Mutational series of a minibinder against Mini-ribonuclease 3

The target is Mini-ribonuclease 3 from Clostridia.

Target sequence: MDSFIIKNNKILSKQEVMSLSPLIMAFIGDSVYDLFIRTHIAVKGNRPINKIHKECVQYVKASSQSEILKKLYDIFDEEEKDIIRRGRNVKSATIPKHAGIEEYRLATAFEALLGYLYLLGRYDRLDEILNCALNII

Starting binder sequence: GDEEHAEAMRQLEIYLTLALAALVVDGDVDDGKYIWRRFHRFMLIAREQADDPDHKRRLDDVFEAADDLFDAFEKAVERAQAAQ

Here is the predicted structure of the unmutated complex.
Amino acid sequence: MDSFIIKNNKILSKQEVMSLSPLIMAFIGDSVYDLFIRTHIAVKGNRPINKIHKECVQYVKASSQSEILKKLYDIFDEEEKDIIRRGRNVKSATIPKHAGIEEYRLATAFEALLGYLYLLGRYDRLDEILNCALNII
Amino acid sequence: GDEEHAEAMRQLEIYLTLALAALVVDGDVDDGKYIWRRFHRFMLIAREQADDPDHKRRLDDVFEAADDLFDAFEKAVERAQAAQ
Repeated sequence: MDSFIIKNNKILSKQEVMSLSPLIMAFIGDSVYDLFIRTHIAVKGNRPINKIHKECVQYVKASSQSEILKKLYDIFDEEEKDIIRRGRNVKSATIPKHAGIEEYRLATAFEALLGYLYLLGRYDRLDEILNCALNII
Repeated sequence: GDEEHAEAMRQLEIYLTLALAALVVDGDVDDGKYIWRRFHRFMLIAREQADDPDHKRRLDDVFEAADDLFDAFEKAVERAQAAQ
């Protein structure tokens, strides 16, 4: 089956990606995951946009991303686990009152991993992880 | 600087408005929190990139005020939904 990934014309070296803040990686990964989920949900049929959006949110919300990361943890290699640790350990001066701290950190780590793989051009691995994520939720 | 602060304020207005609309108008707590997380990430990146402690403190103050407001509305909406 063909990959969903929109190919990035500029692929960064590992050194270049590692020079980015994990928050910048998560900034990219958020969009990658959102696009993947939107594509998966929207192609089910021409349905009201509010219904499509509500379904998407169930996959992309922090509690869901946290659950996915925890359940898939053993399939990640050591390089990927290093990125997860860096994303989880991002120093935050402020924590939202409405958020579970651990869920927030793990969701950031998940998105940082997705952004990392996307920026490196590791699209086959990215697609593998994203399809596993679909089976958890 | 002053331009970074102004951009953070514009992003705050956009995301706060969208998050509050999802929360208050639509009654969709999950959506409101999802939009809020994107705002929070932007503020954290802006804070990382701020070049002096006074700028970082101003960003923290703005975020704290916005967070208090969102938290208050979230709790009111959840209480109203639990009573139904």

All structures and outcomes described here are computed rather than measured, and real binding may differ.

(1) The mutation evaluated is F63I, and the resulting binder is predicted to bind about as tightly as the starting design. In binder helix 3, F63 lies against target T94 and P96, whereas the smaller isoleucine retains only T94. Binder D31 also loses contact with target V57. These losses appear tolerable, but the starting design remains the current lead.

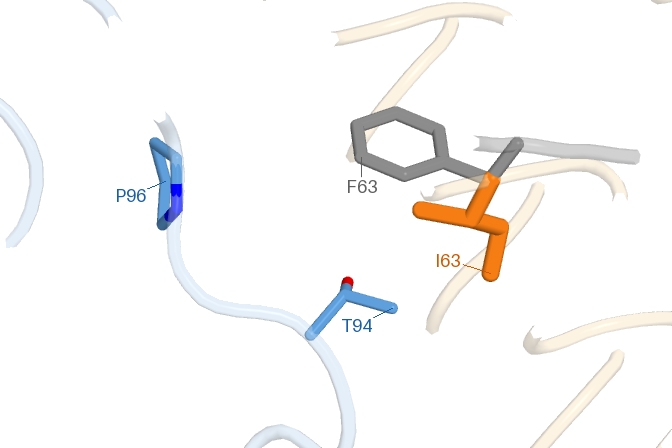
F63I with target T94 and P96, showing the old side chain in gray, the new one in orange and target residues in blue. Throughout, dashed lines are the polar contacts of just the one model drawn; the description keeps to bonds found in a majority of the models.

(2) With W36R, the binder's predicted hold on the target loosens greatly. W36, in binder helix 2, rests against target H98, while the mutant cannot be placed reliably on the target. A flexible, charged arginine probably cannot replace the broad indole ring beside this target loop.

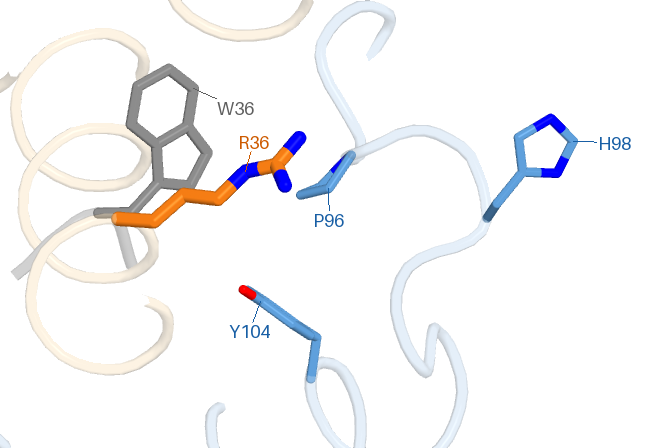
W36R with target P96, H98 and Y104.

(3) The R47W mutant, set against the current lead, is predicted to be a weaker binder. R47 in binder helix 2 contacts target A93, but with tryptophan the binding arrangement is uncertain. A rigid ring may fit this loop less readily than a flexible arginine.

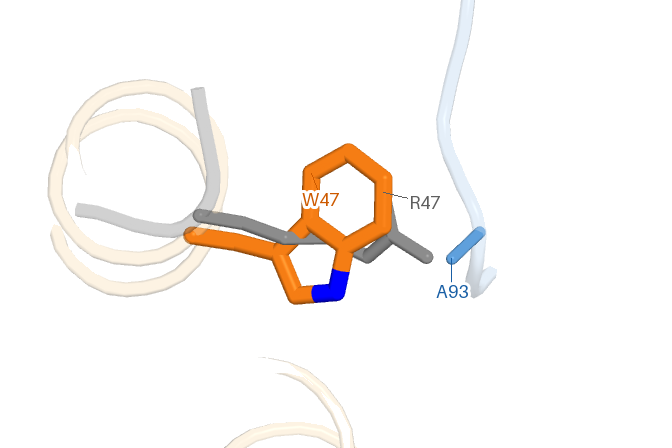
R47W beside target A93.

(4) Against the target, D28W is expected to make a far worse binder. D28, in a binder loop, only grazes target K54, and the mutant yields no dependable complex. Losing a negative charge near that lysine, or burdening the loop with a bulky ring, could be responsible.

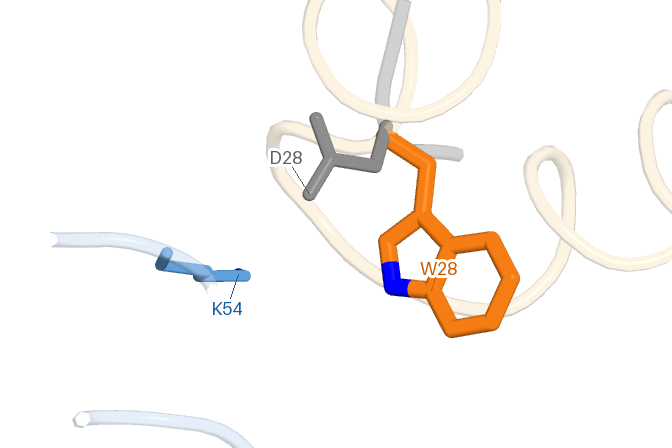
D28W beside target K54.

(5) The mutation under evaluation is R37Y, and the result is a tighter predicted binder than the current lead. In binder helix 2, R37 hydrogen bonds to target Q65 and the V60 backbone, forms a salt bridge with E111, and lies against A62 and Y104. Tyrosine gives up the polar bonds, keeps A62 and Y104, and adds target P96, H98 and A99. Binder H40 and E64 also gain contact with target T94. Broader packing along this loop may outweigh the lost bonds. R37Y is carried forward.

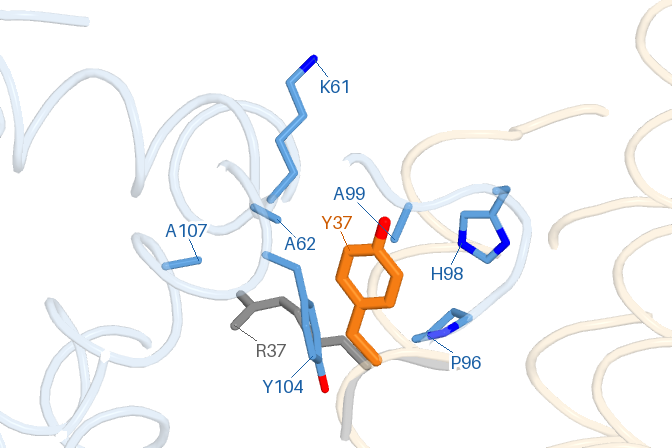
R37Y with target K61, A62, P96, H98, A99, Y104 and A107.

(6) With W36F, the modelled hold on the target weakens sharply. Binder W36 contacts target H98, whereas the phenylalanine mutant has no well-defined placement. Aromatic character alone seems insufficient, and the size or shape of the indole may matter.

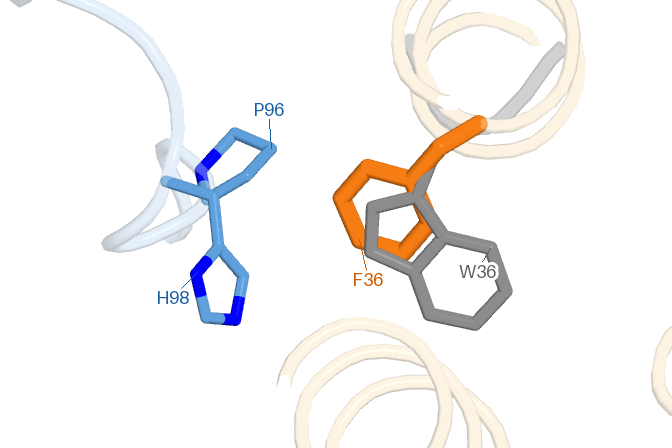
W36F with target P96 and H98.

(7) The K33E mutant, compared with the current lead, is predicted to bind far more weakly. K33 in binder helix 2 lies alongside target H98, and reversing its charge leaves the complex uncertain. Glutamate may lack the reach or the charge that suits this site.

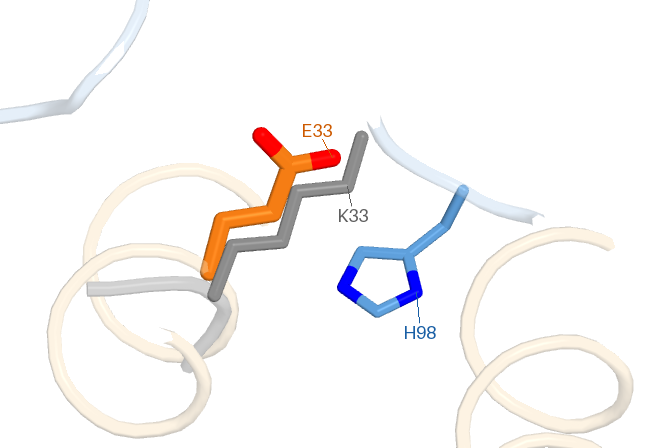
K33E beside target H98.

(8) D30A makes for a much worse predicted binder. Binder D30, in helix 2, hydrogen bonds to target Q58 and meets target K61 through both packing and a salt bridge. No reliable arrangement emerges for the mutant, plausibly because alanine can make neither polar interaction.

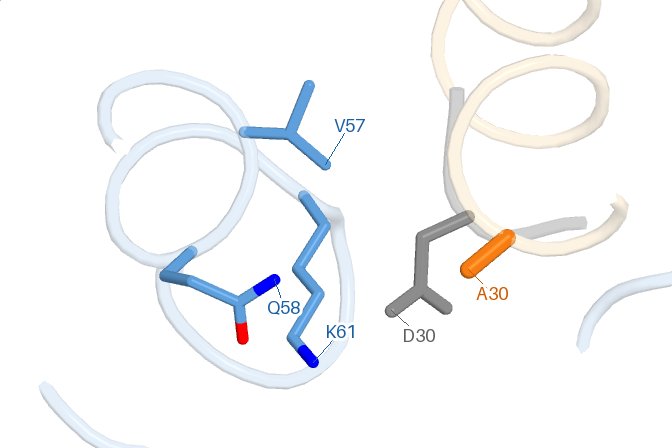
Binder D30A with target V57, Q58 and K61.

(9) The mutation tested is W36Q, and the resulting binder is predicted to be far looser than the current lead. Binder W36 sits against target H98, but the mutant's contacts cannot be assigned with confidence. Glutamine can donate a hydrogen bond, as tryptophan can, so that ability apparently does not compensate for losing the large ring.

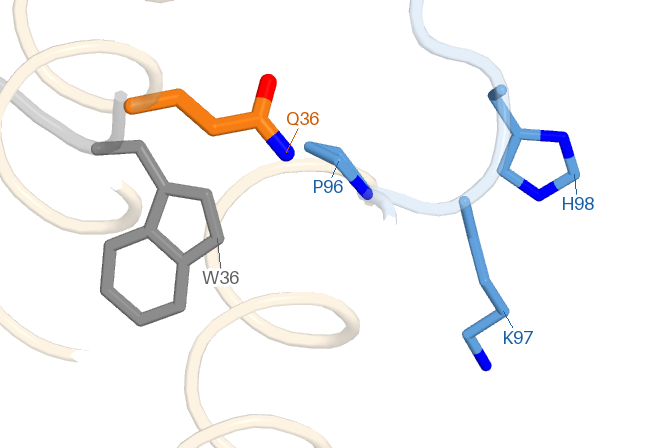
W36Q with target P96, K97 and H98.

(10) With E64D, the computed hold on the target loosens markedly. E64 in binder helix 3 contacts target T94, while aspartate only brushes T94 and K97. Packing is also lost between binder H40 and target T94, and between binder E48 and target L23. Since the charge is unchanged, the shorter reach or lower helix propensity of aspartate is a plausible cause.

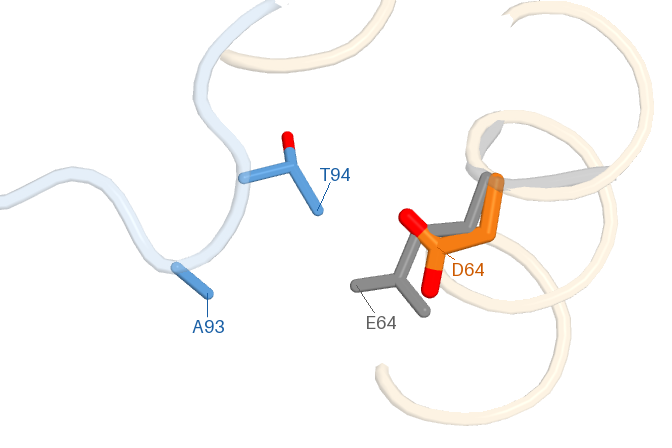
E64D with target A93 and T94.

(11) The Y34H mutant, set against the current lead, is a stronger predicted binder. At this position in binder helix 2, both rings rest on target V60, and elsewhere binder D30 loses its hydrogen bond to target Q58. These contacts do not explain the gain. Y34H joins R37Y in the current lead.

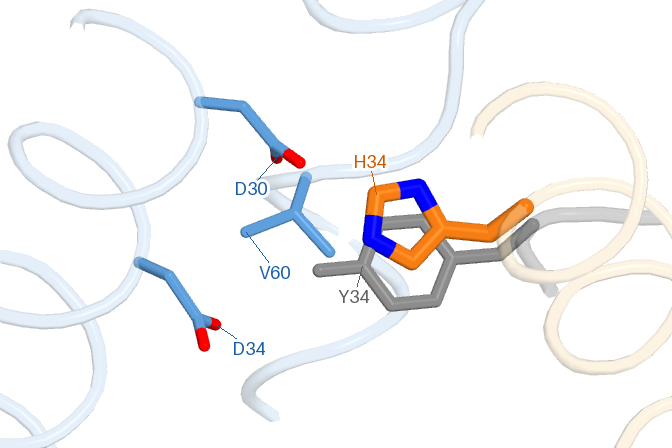
Binder Y34H with target D30, D34 and V60.

(12) In the background containing H34, W36F is expected to make a far worse binder. Here binder W36 only skims target P96 and H98, and phenylalanine keeps just the marginal P96 contact, while binder D67 gains packing against target K97. Such small changes hardly account for the loss, so tryptophan may also support the binder's own structure.

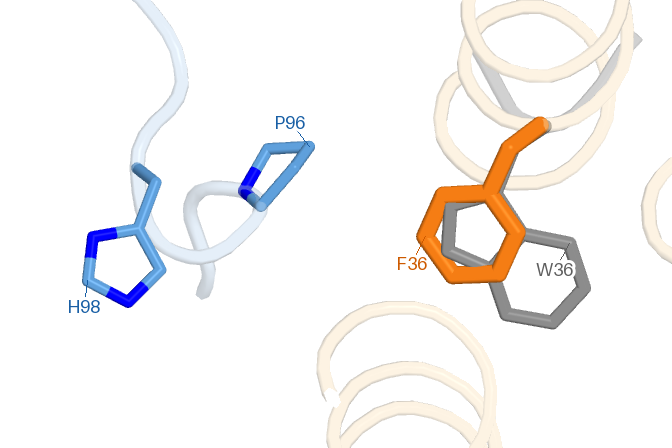
W36F near target P96 and H98.

(13) The mutation examined is E74L, and the resulting binder is predicted to be tighter than the current lead. E74 in binder helix 3 scarcely reaches target H98, whereas leucine packs against it. The hydrogen bond from binder D30 to target Q58 also returns. A nonpolar side chain probably offers the histidine ring a better surface than a carboxylate does. E74L is retained alongside Y34H and R37Y.

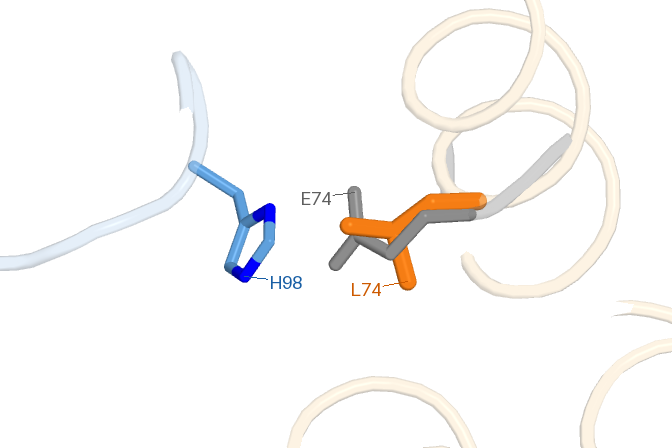
E74L beside target H98.

(14) With W36F in the background containing L74, the predicted hold on the target loosens greatly. Binder W36 lies against target H98 in the current lead, and the mutant has no trustworthy placement. The added leucine contact with that same histidine apparently does not make the indole dispensable.

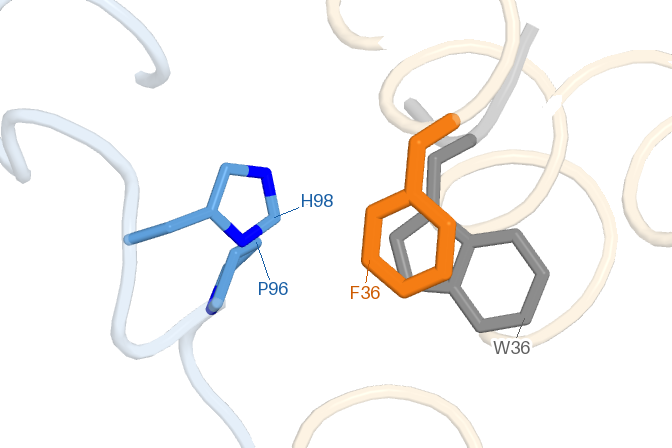
W36F alongside target P96 and H98.

(15) The F63W mutant, relative to the current lead, is modelled as a far weaker binder. Binder F63 contacts target T94 and P96, but tryptophan keeps only T94. Binder L44 gains contact with target Y104, yet target T94 loses a hydrogen bond from binder H40 and packing from binder D60, and binder E48 parts from target L23. Isoleucine also lost P96 at no evident cost, so the likelier cause is that the larger ring disturbs its neighbors around T94.

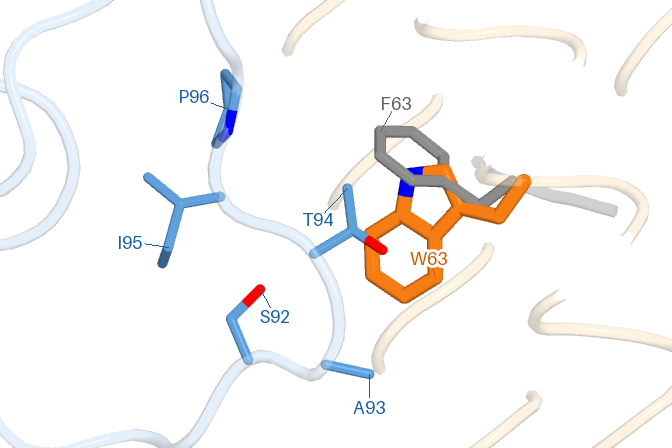
F63W with target S92, A93, T94, I95 and P96.

(16) Against the target, Y37R makes for a better predicted binder than the current lead. Restoring arginine to binder helix 2 gives up the tyrosine's contacts with target P96, H98 and A99 but keeps A62 and Y104. It recovers the hydrogen bonds to target Q65 and the V60 backbone, as well as the salt bridge with E111. The opposite exchange was favored before Y34H and E74L were present, which suggests that the balance between packing and polar bonding depends on one or both of them. R37 is kept.

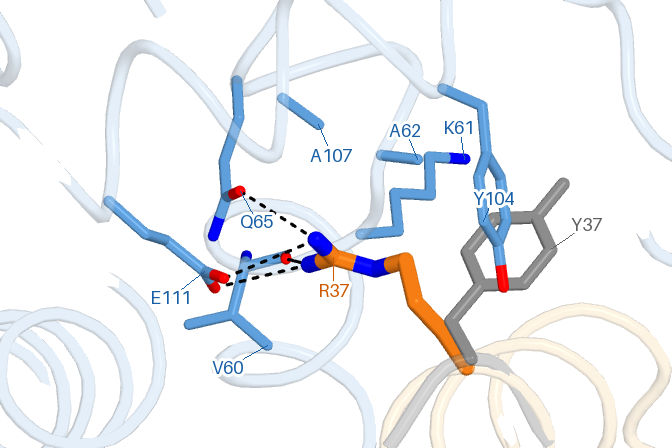
Y37R with target V60, K61, A62, Q65, Y104, A107 and E111.

Mutant 16 is the best design of the series. It differs from the starting design only by Y34H and E74L, and is predicted to bind far better, with a confidently modelled interface.

Final binder sequence: GDEEHAEAMRQLEIYLTLALAALVVDGDVDDGKHIWRRFHRFMLIAREQADDPDHKRRLDDVFEAADDLFDAFLKAVERAQAAQ

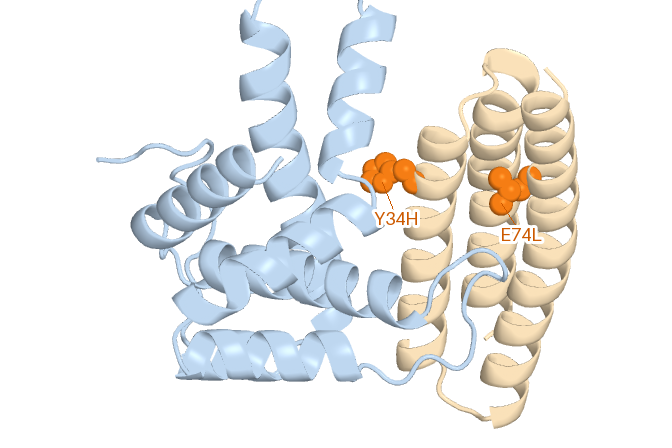
The final complex, with the target in pale blue, the binder in pale orange and side chains that differ from the start as orange spheres.

The predictions favor a binder whose helix 2 matches the charges on the target's helices. Acidic binder D28 and D30 pair with target K54 and K61, respectively, while binder R37, R38 and R41 engage the acidic patch of target D30, D34 and E111. Nonpolar binder L44 and I45 cover target L23, although these positions, like 38 and 41, were not varied. Histidine is preferred to tyrosine at binder position 34, and arginine to tyrosine at 37 once H34 and L74 are present.

Along the target loop from S92 to H98, the predictions favor closely fitted packing. On the binder, this means tryptophan at 36, lysine at 33 and leucine at 74 near the P96 to H98 stretch, with arginine at 47 against target A93 and glutamate at 64 against target T94. Binder position 63 accepts phenylalanine or, in the starting background, isoleucine. The changes predicted to weaken binding, and so best avoided, are replacing W36 even with phenylalanine, placing tryptophan at 28, 47 or 63, removing the carboxylate of binder D30, reversing the charge of K33, and shortening E64.